The target was a CRM domain-containing protein from a Euryarchaeota archaeon, and the sequence used may represent a single domain of it. The binding site was a mostly helical surface bordered by loops, and the binder was a nanobody (VHH) of 117 residues. Nothing was measured in the laboratory: all structures were predicted, and every effect was judged from those predictions.

Target sequence: MSNIPERIRLMASDSRLQVTVRVGKSGLTESVSQELEAQLVRNEVVKAKLNRGLAQDSAARELLWRQLEEAASARLVMARGNVAVFWRR

Starting nanobody: EVQLVESGGGLVQPGGSLRLSCVGSGRFSDAFLMGWYRQAPGQEPEFLARIKSNGSTTYADSVKGRFTISRDLAKSTVYLQMDYLKPEDTAVYYCNAKVFGEPHDAWGQGTQVTVSS

Modelled complex:
Amino acid sequence: MSNIPERIRLMASDSRLQVTVRVGKSGLTESVSQELEAQLVRNEVVKAKLNRGLAQDSAARELLWRQLEEAASARLVMARGNVAVFWRR
Amino acid sequence: EVQLVESGGGLVQPGGSLRLSCVGSGRFSDAFLMGWYRQAPGQEPEFLARIKSNGSTTYADSVKGRFTISRDLAKSTVYLQMDYLKPEDTAVYYCNAKVFGEPHDAWGQGTQVTVSS
């Protein structure tokens, strides 16, 4: 059973949470994953955004989010459209 | 697009050591995770260890303290040092890599490790 605290889910859905990691034209890269991991040392949750058109469909987006989750040693809390929120656990 | 070849398996006595190697080619330099799994006959595959490209490592509890994963980036090679081997470590050992944008992991063909007196 996934054990994401309700507090974390509320932080993730807060409209005031700003996007601070962006996945650009080059897609997922080592530098993107290292940036996310570094931000998660400093912040309990981090919101990331994919450039429009980077993923062709929802399966491609899910793959990108899951790979980013693994690469950054993070936990995916939520994803909606081209935006996702990660937690450092 | 990534090919992985394991080597270094063999027959070893309990308490002994082996070092496995996994040489990668193709898009191996783009892999963000590399790791080792094993599978004994009739069992599900078991995760053992993984290493991120930045050098961070994770180990299964069953091998922590006995197995060490490492990587030589210049040689496109991942290693598994296995010490204090037990009969329960007998299995086929597989190298694994994950590459950004590829939906399927890359796997080697495996190398047999047999721990028996």

Numbering is sequential along each chain rather than by an antibody scheme. In the starting complex, the nanobody's CDR1 placed F32 against target Q67 and A71, and L33 against target E70. In CDR2, K52 formed a salt bridge with target E37, and S53 hydrogen-bonded to target E30. In CDR3, K98 paired with target E70, F100 and P103 made packing contacts, and the backbones of V99, G101 and E102 hydrogen-bonded to target Q67.

All substitutions were in the nanobody. Each mutant was built on and compared with the incumbent, the best design up to that point.

## Mutant 1: G101F

G101F scored above the starting design. Glycine at this CDR3 position had offered only a backbone hydrogen bond to target Q67. Phenylalanine kept that bond and laid its ring against target L28, L54, A55, A60 and L64. Covering this nonpolar patch probably explained the gain, although CDR2 contacts also shifted. The mutant became the incumbent.

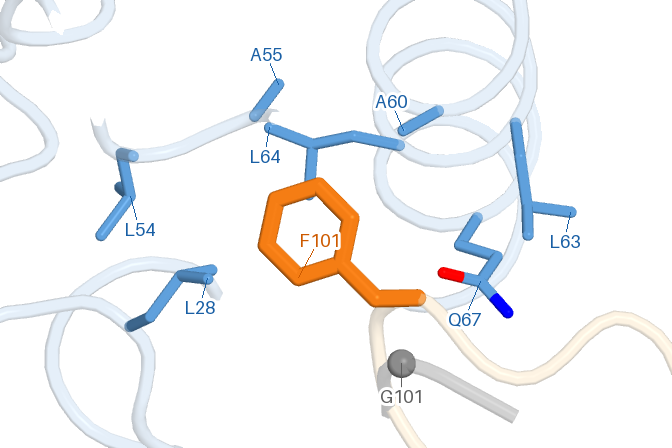
G101F with target L28, L54, A55, A60 and L64; close-ups show the old side chain in gray, the new one in orange and target residues in blue. Here and below, any dashes link polar atoms that lie close in one sampled model; only those that persist from model to model count as bonds in the text.

## Mutant 2: A31K+K98R

A31K+K98R was predicted to destabilize the complex severely. A31 in CDR1 had made no steady contact, while K98 had rested against target E70. Arginine preserved the positive charge, yet the mutant could not be placed on the target with confidence. The earlier contacts did not explain this, and the pair was dropped.

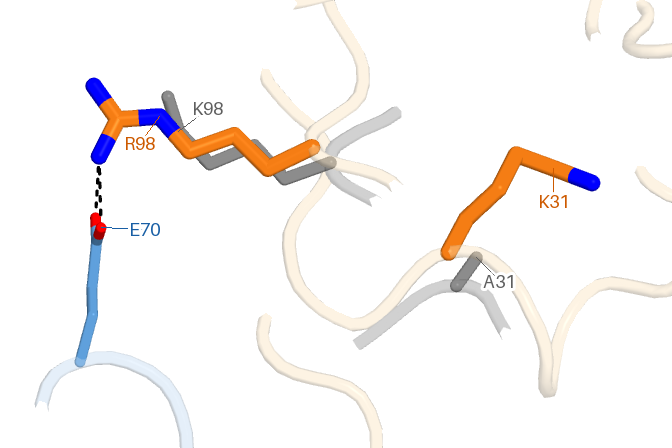
K98R and A31K, shown with target E70.

## Mutant 3: F32H+F100L

F32H+F100L scored far below the incumbent and was discarded. F32 had lain against target Q67, E70 and A71, and F100 against target L28, L64, Q67, L68 and A71. No reliable binding mode emerged. Histidine is more polar than phenylalanine and leucine is smaller, so either could have loosened the packing.

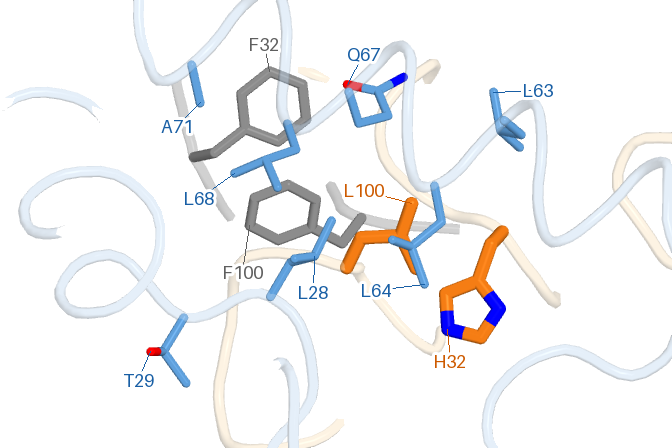
F100L and F32H, shown with target L28, L64, Q67, L68 and A71.

## Mutant 4: D30F+F100Q

With D30F+F100Q, the modelled interaction became much weaker and the binding position uncertain. D30 in CDR1 had only grazed target L28 and T29, whereas F100 had sat among the target's leucines. A polar amide would plausibly suit those surroundings poorly, but the substitutions were not tested separately. Neither was kept.

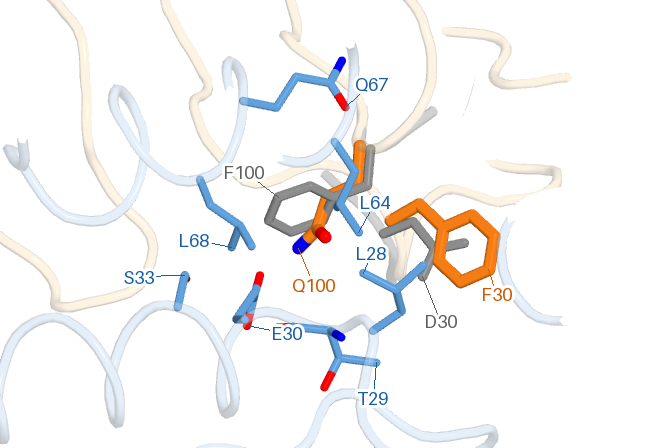
F100Q and D30F, overlaid on the incumbent's pose, with target L28, T29, L64 and L68.

## Mutant 5: F32Y+F100W

F32Y+F100W was expected to enhance affinity. Both new rings preserved the earlier packing and added a hydrogen bond, Y32 to target E70 and W100 to the backbone of target L28. Nanobody K98 also regained its salt bridge with target E70, while nanobody S53 and R71 lost contact with target E30. Aromatic side chains carrying hydrogen-bond donors appeared to suit this region, though their separate shares were unknown. This mutant replaced the incumbent.

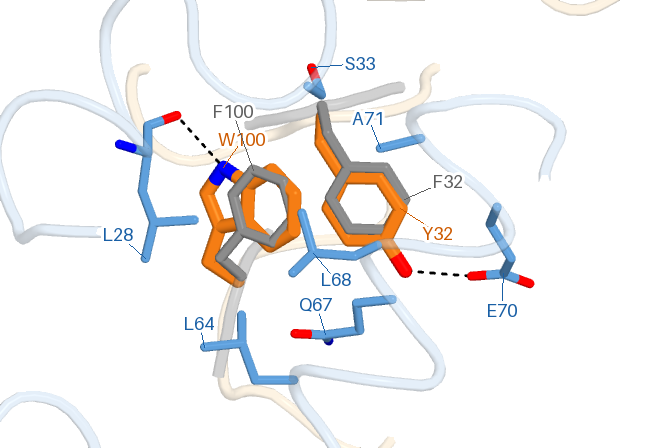
F100W and F32Y, shown with target L28, L64, Q67, L68, E70 and A71.

## Mutant 6: S53T+N54Y

S53T+N54Y scored about level with the incumbent. In CDR2, T53 hydrogen-bonded to target E30, where serine had only brushed target S33 and Q34. Y54 preserved asparagine's contacts with target Q34 and E37 and also reached target E30 and the backbone of target A71. Additional contacts on this polar stretch thus brought no clear predicted benefit, and the incumbent stayed.

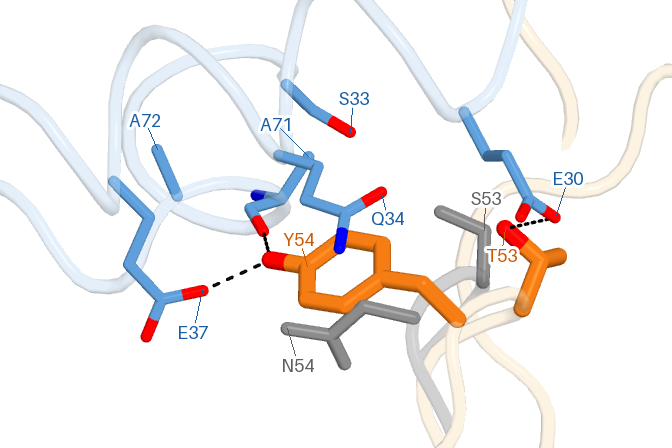
N54Y and S53T, shown with target E30, S33, Q34, E37 and A71.

## Mutant 7: W100F+F101G

W100F+F101G, which restored two starting residues, was predicted to diminish binding. F100 lacked the hydrogen bond to target L28 and no longer reached target L64, Q67 or L68. G101 left the nonpolar patch uncovered, and the salt bridge from nanobody K98 to target E70 disappeared. The reversions were rejected, consistent with a need for bulk at this part of CDR3.

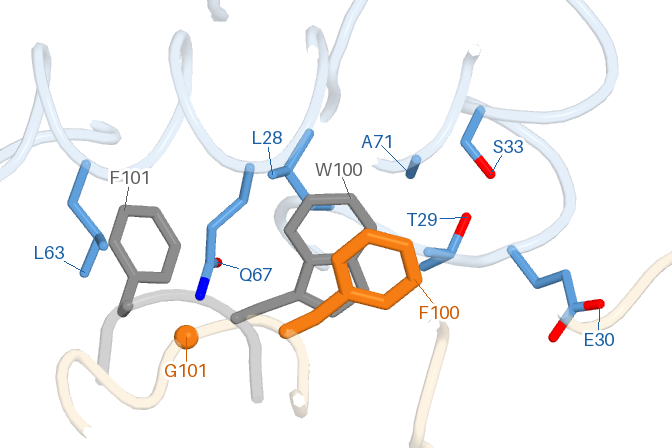
W100F and F101G, shown with target L28, T29, E30, Q67 and A71.

## Mutant 8: Y32L+P103M

Y32L+P103M fell far below the incumbent in score and yielded no trustworthy pose. Leucine could not reproduce the tyrosine's hydrogen bond to target E70. Replacing P103, which had touched target L63, may also have relaxed the shape of CDR3. The causes could not be separated, and both original residues stayed.

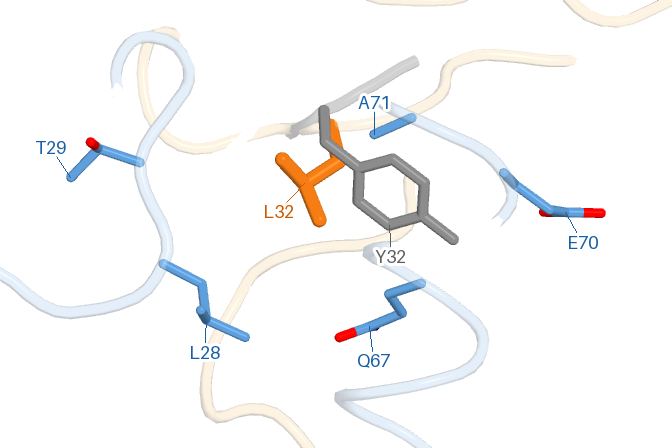
Y32L, shown with target Q67, E70 and A71.

## Mutant 9: V99I

V99I left predicted affinity essentially unchanged and was not adopted. Both residues hydrogen-bonded to target Q67 through the backbone, so the extra carbon of isoleucine apparently had nothing to engage.

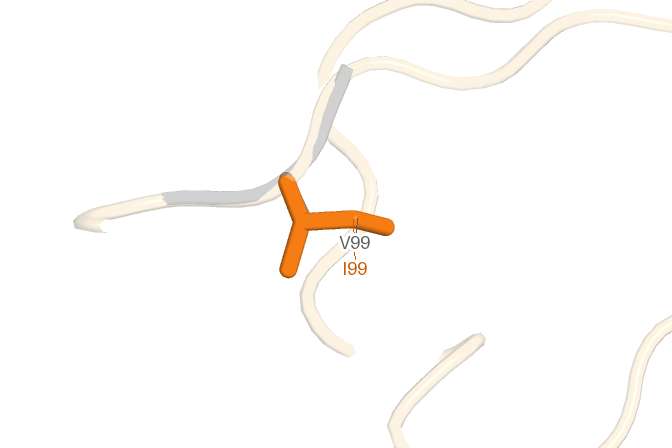
V99I, with no target residue near enough to be drawn.

## Mutant 10: Y32D+F101W

Y32D+F101W was expected to reduce affinity sharply, and it was set aside. The mutant's placement was unreliable. Aspartate removed the ring that had covered target Q67, E70 and A71, and would probably be repelled by that glutamate. Tryptophan may have been too large for the patch under F101, but this pairing could not establish that.

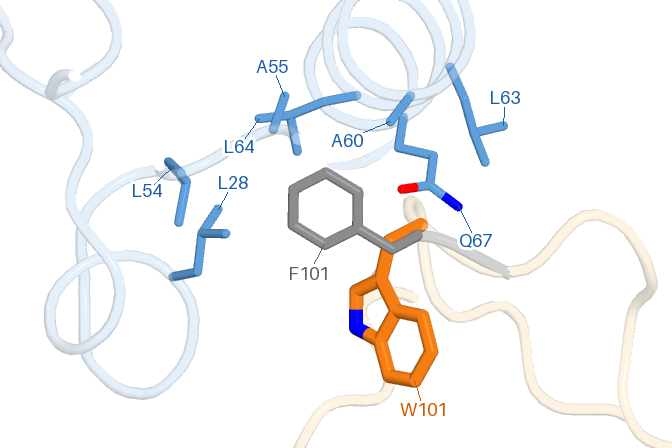
F101W, overlaid on the incumbent's pose, with target L28, L54, A55, A60 and L64.

## Mutant 11: Y32R+F101M

For Y32R+F101M, the modelled interaction was far weaker, with no convincing arrangement of the two chains. Arginine could in principle pair with target E70, and methionine is nonpolar like the patch around target L64. However, both replaced a rigid ring with a flexible chain, which may have cost shape complementarity. The incumbent was retained.

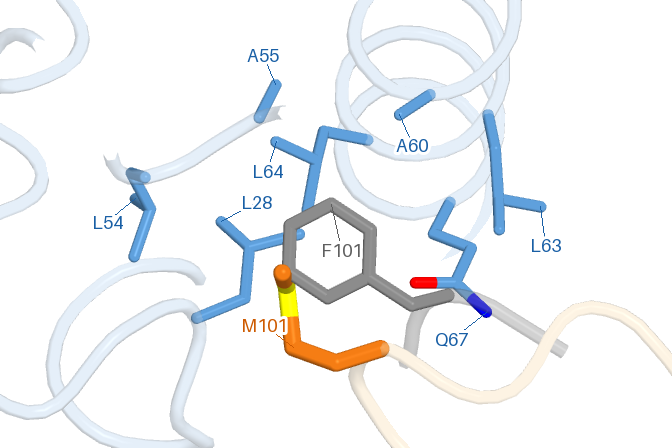
F101M, shown with target L28, L54, A55, A60 and L64.

## Mutant 12: Y32L+K52E

Y32L+K52E was predicted to destabilize the complex greatly and was not carried forward. K52 had formed a salt bridge with target E37 and a hydrogen bond with target S73, so glutamate would set like charges together. No dependable pose was found. Because Y32L also appeared in mutant 8, the charge reversal could not be assumed responsible.

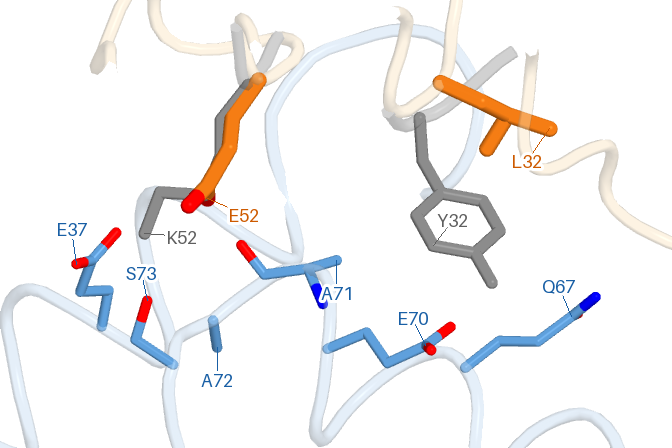
Y32L and K52E, overlaid on the incumbent's pose, with target E37, Q67, E70, A71 and S73.

## Mutant 13: M34A

M34A scored below the incumbent. Neither residue at this CDR1 position steadily contacted the target, yet nanobody W100 and F101 both lost their hold on target L28. New CDR2 contacts with target E30 and A71 did not compensate. Methionine probably supported the binding loops from within the nanobody, and it was kept.

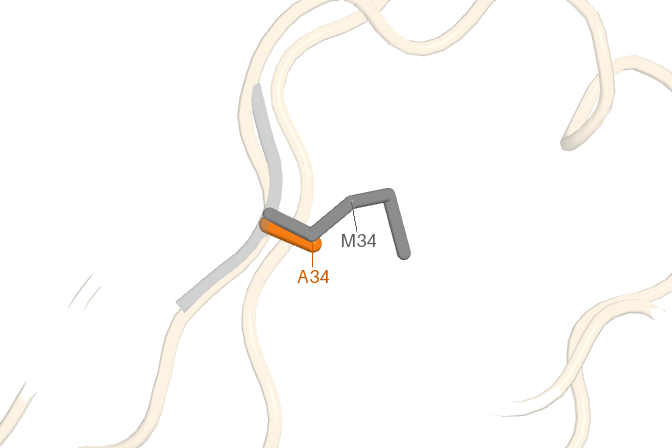
M34A, for which no target residue lies within drawing range.

## Mutant 14: N54S+F101G

The modelled interaction weakened with N54S+F101G. Serine lost asparagine's hydrogen bond to target E37 and only skimmed target E30 and Q34. G101 again vacated the nonpolar patch, and neighbouring W100 lost its contact with target L64 and its hydrogen bond to target L28. This agreed with mutant 1, though N54S may have contributed. The pair was discarded.

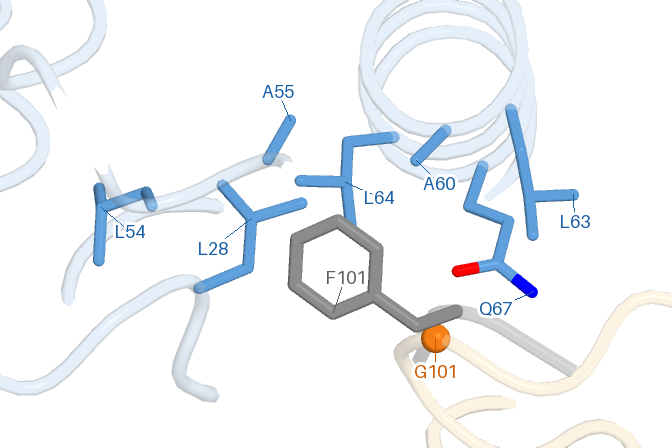
F101G, shown with target L28, L54, A55, A60 and L64.

## Mutant 15: N54Q+F101K

N54Q+F101K was expected to lower affinity, leaving the incumbent in place. Q54 touched target E30 and Q34 but made no hydrogen bond to target E37. K101 retained only the backbone bond to target Q67, and nanobody W100 lost contact with target L64. A charged side chain seemed a poor match for the nonpolar patch, although its effect was not isolated.

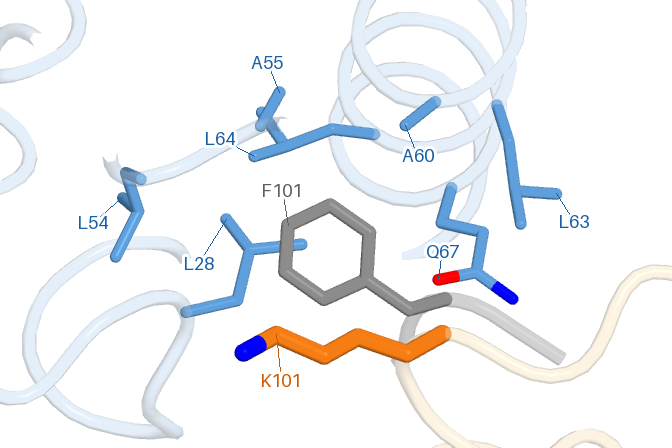
F101K, shown with target L28, L54, A60, L64 and Q67.

## Mutant 16: K98G

K98G alone was predicted to diminish binding substantially. Lysine had both lain against target E70 and formed a salt bridge with it, whereas glycine made no steady contact. A restored salt bridge between nanobody R71 and target E30 did not make up the difference. Losing the charge pair, perhaps along with some CDR3 rigidity, was the likely cause, and K98 stayed.

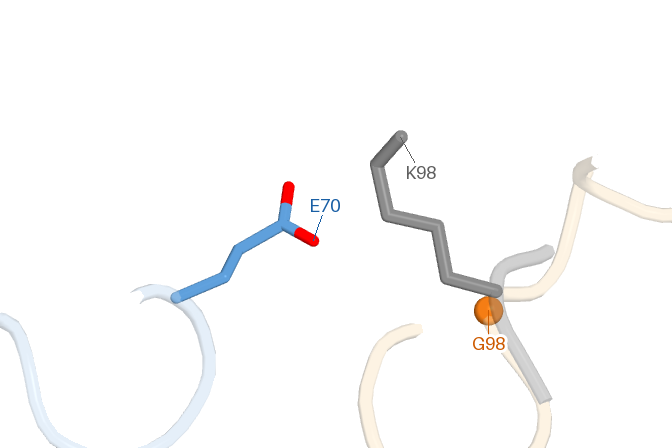
K98G, shown with target E70.

## Mutant 17: F101Y

F101Y scored below the incumbent and was rejected. Tyrosine hydrogen-bonded to the backbone of target L28 but no longer reached target L54, A55 or A60. Nanobody W100 lost its own bond to that backbone, along with its packing against target L64 and L68. The added hydroxyl appeared to compete with W100 and draw the ring away from the nonpolar patch.

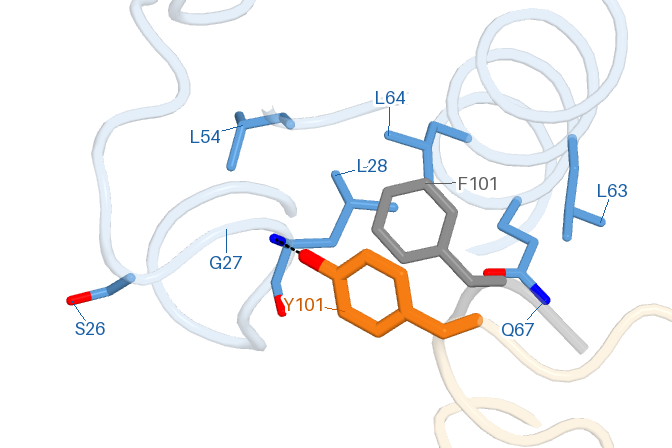
F101Y, shown with target L28, L54, L64 and Q67.

## Mutant 18: D30F+A31V+S53G+T58S

D30F+A31V+S53G+T58S was predicted to boost binding. F30 settled against target K25 and T29, where aspartate had made only glancing contact, and nanobody S29 now also touched target T29. G53 formed a backbone hydrogen bond to target Q34, while V31 and S58, like their predecessors, made no steady contact. Broader CDR1 packing and a closer CDR2 fit were plausible explanations, but no substitution could be credited alone. All four entered the new incumbent.

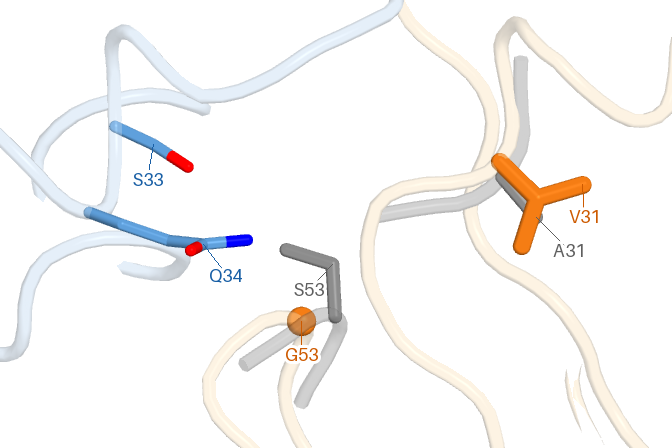
S53G and A31V, shown with target S33 and Q34.

## Mutant 19: S29Q+K98F

S29Q+K98F was expected to reduce affinity greatly and was not kept. The model could not settle on a binding position. Phenylalanine could not replace the salt bridge from K98 to target E70, in keeping with mutant 16. Glutamine may also have crowded target T29, against which S29 had rested.

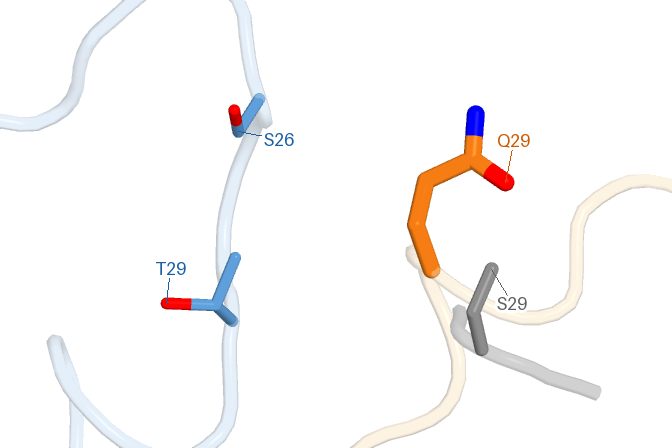
S29Q, shown with target S26 and T29.

## Final design and target preferences

Mutant 18 was the best design overall. It carried D30F+A31V+F32Y+S53G+T58S+F100W+G101F, scored far above the starting nanobody and had a confidently predicted interface, although nanobody R27 lay close to the like charge of target K25.

Final nanobody: EVQLVESGGGLVQPGGSLRLSCVGSGRFSFVYLMGWYRQAPGQEPEFLARIKGNGSTSYADSVKGRFTISRDLAKSTVYLQMDYLKPEDTAVYYCNAKVWFEPHDAWGQGTQVTVSS

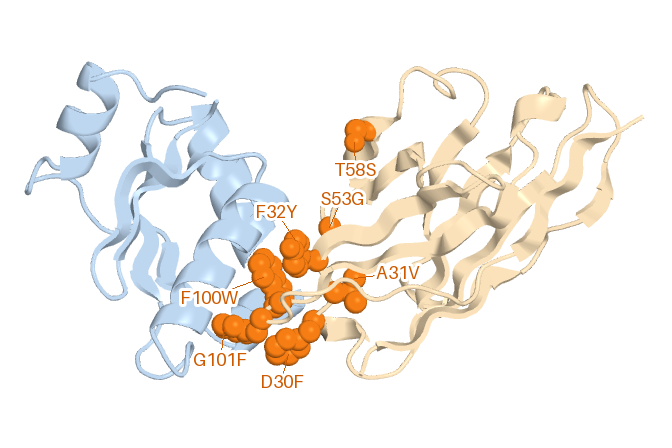
The whole final complex, with the target in pale blue, the nanobody in pale orange and side chains that differ from the start as orange spheres.

The predictions favored two adjacent aromatic residues in the nanobody's CDR3. Position 101 did best with phenylalanine on the nonpolar patch formed by target L28, L54, A55, A60 and L64. At position 100, the best design had tryptophan, which packed among the target's leucines and hydrogen-bonded to the backbone of target L28. Target E70 was best served by nanobody K98 together with an aromatic residue at position 32, where tyrosine added a hydrogen bond. The CDR3 backbone bonded to target Q67, and nanobody K52 and N54 engaged target E37. F30 and G53 were favored only as part of a group, while position 99 accepted valine or isoleucine.

The predictions most directly disfavored glycine or tyrosine at nanobody position 101, glycine at 98, and alanine in place of the apparently structural M34. Every mutant with a residue other than phenylalanine, tyrosine or tryptophan at position 32 or 100 also scored far lower, though always alongside a second substitution. Overall, the models favored close aromatic packing backed by the lysine at target E70, rather than simply more contacts.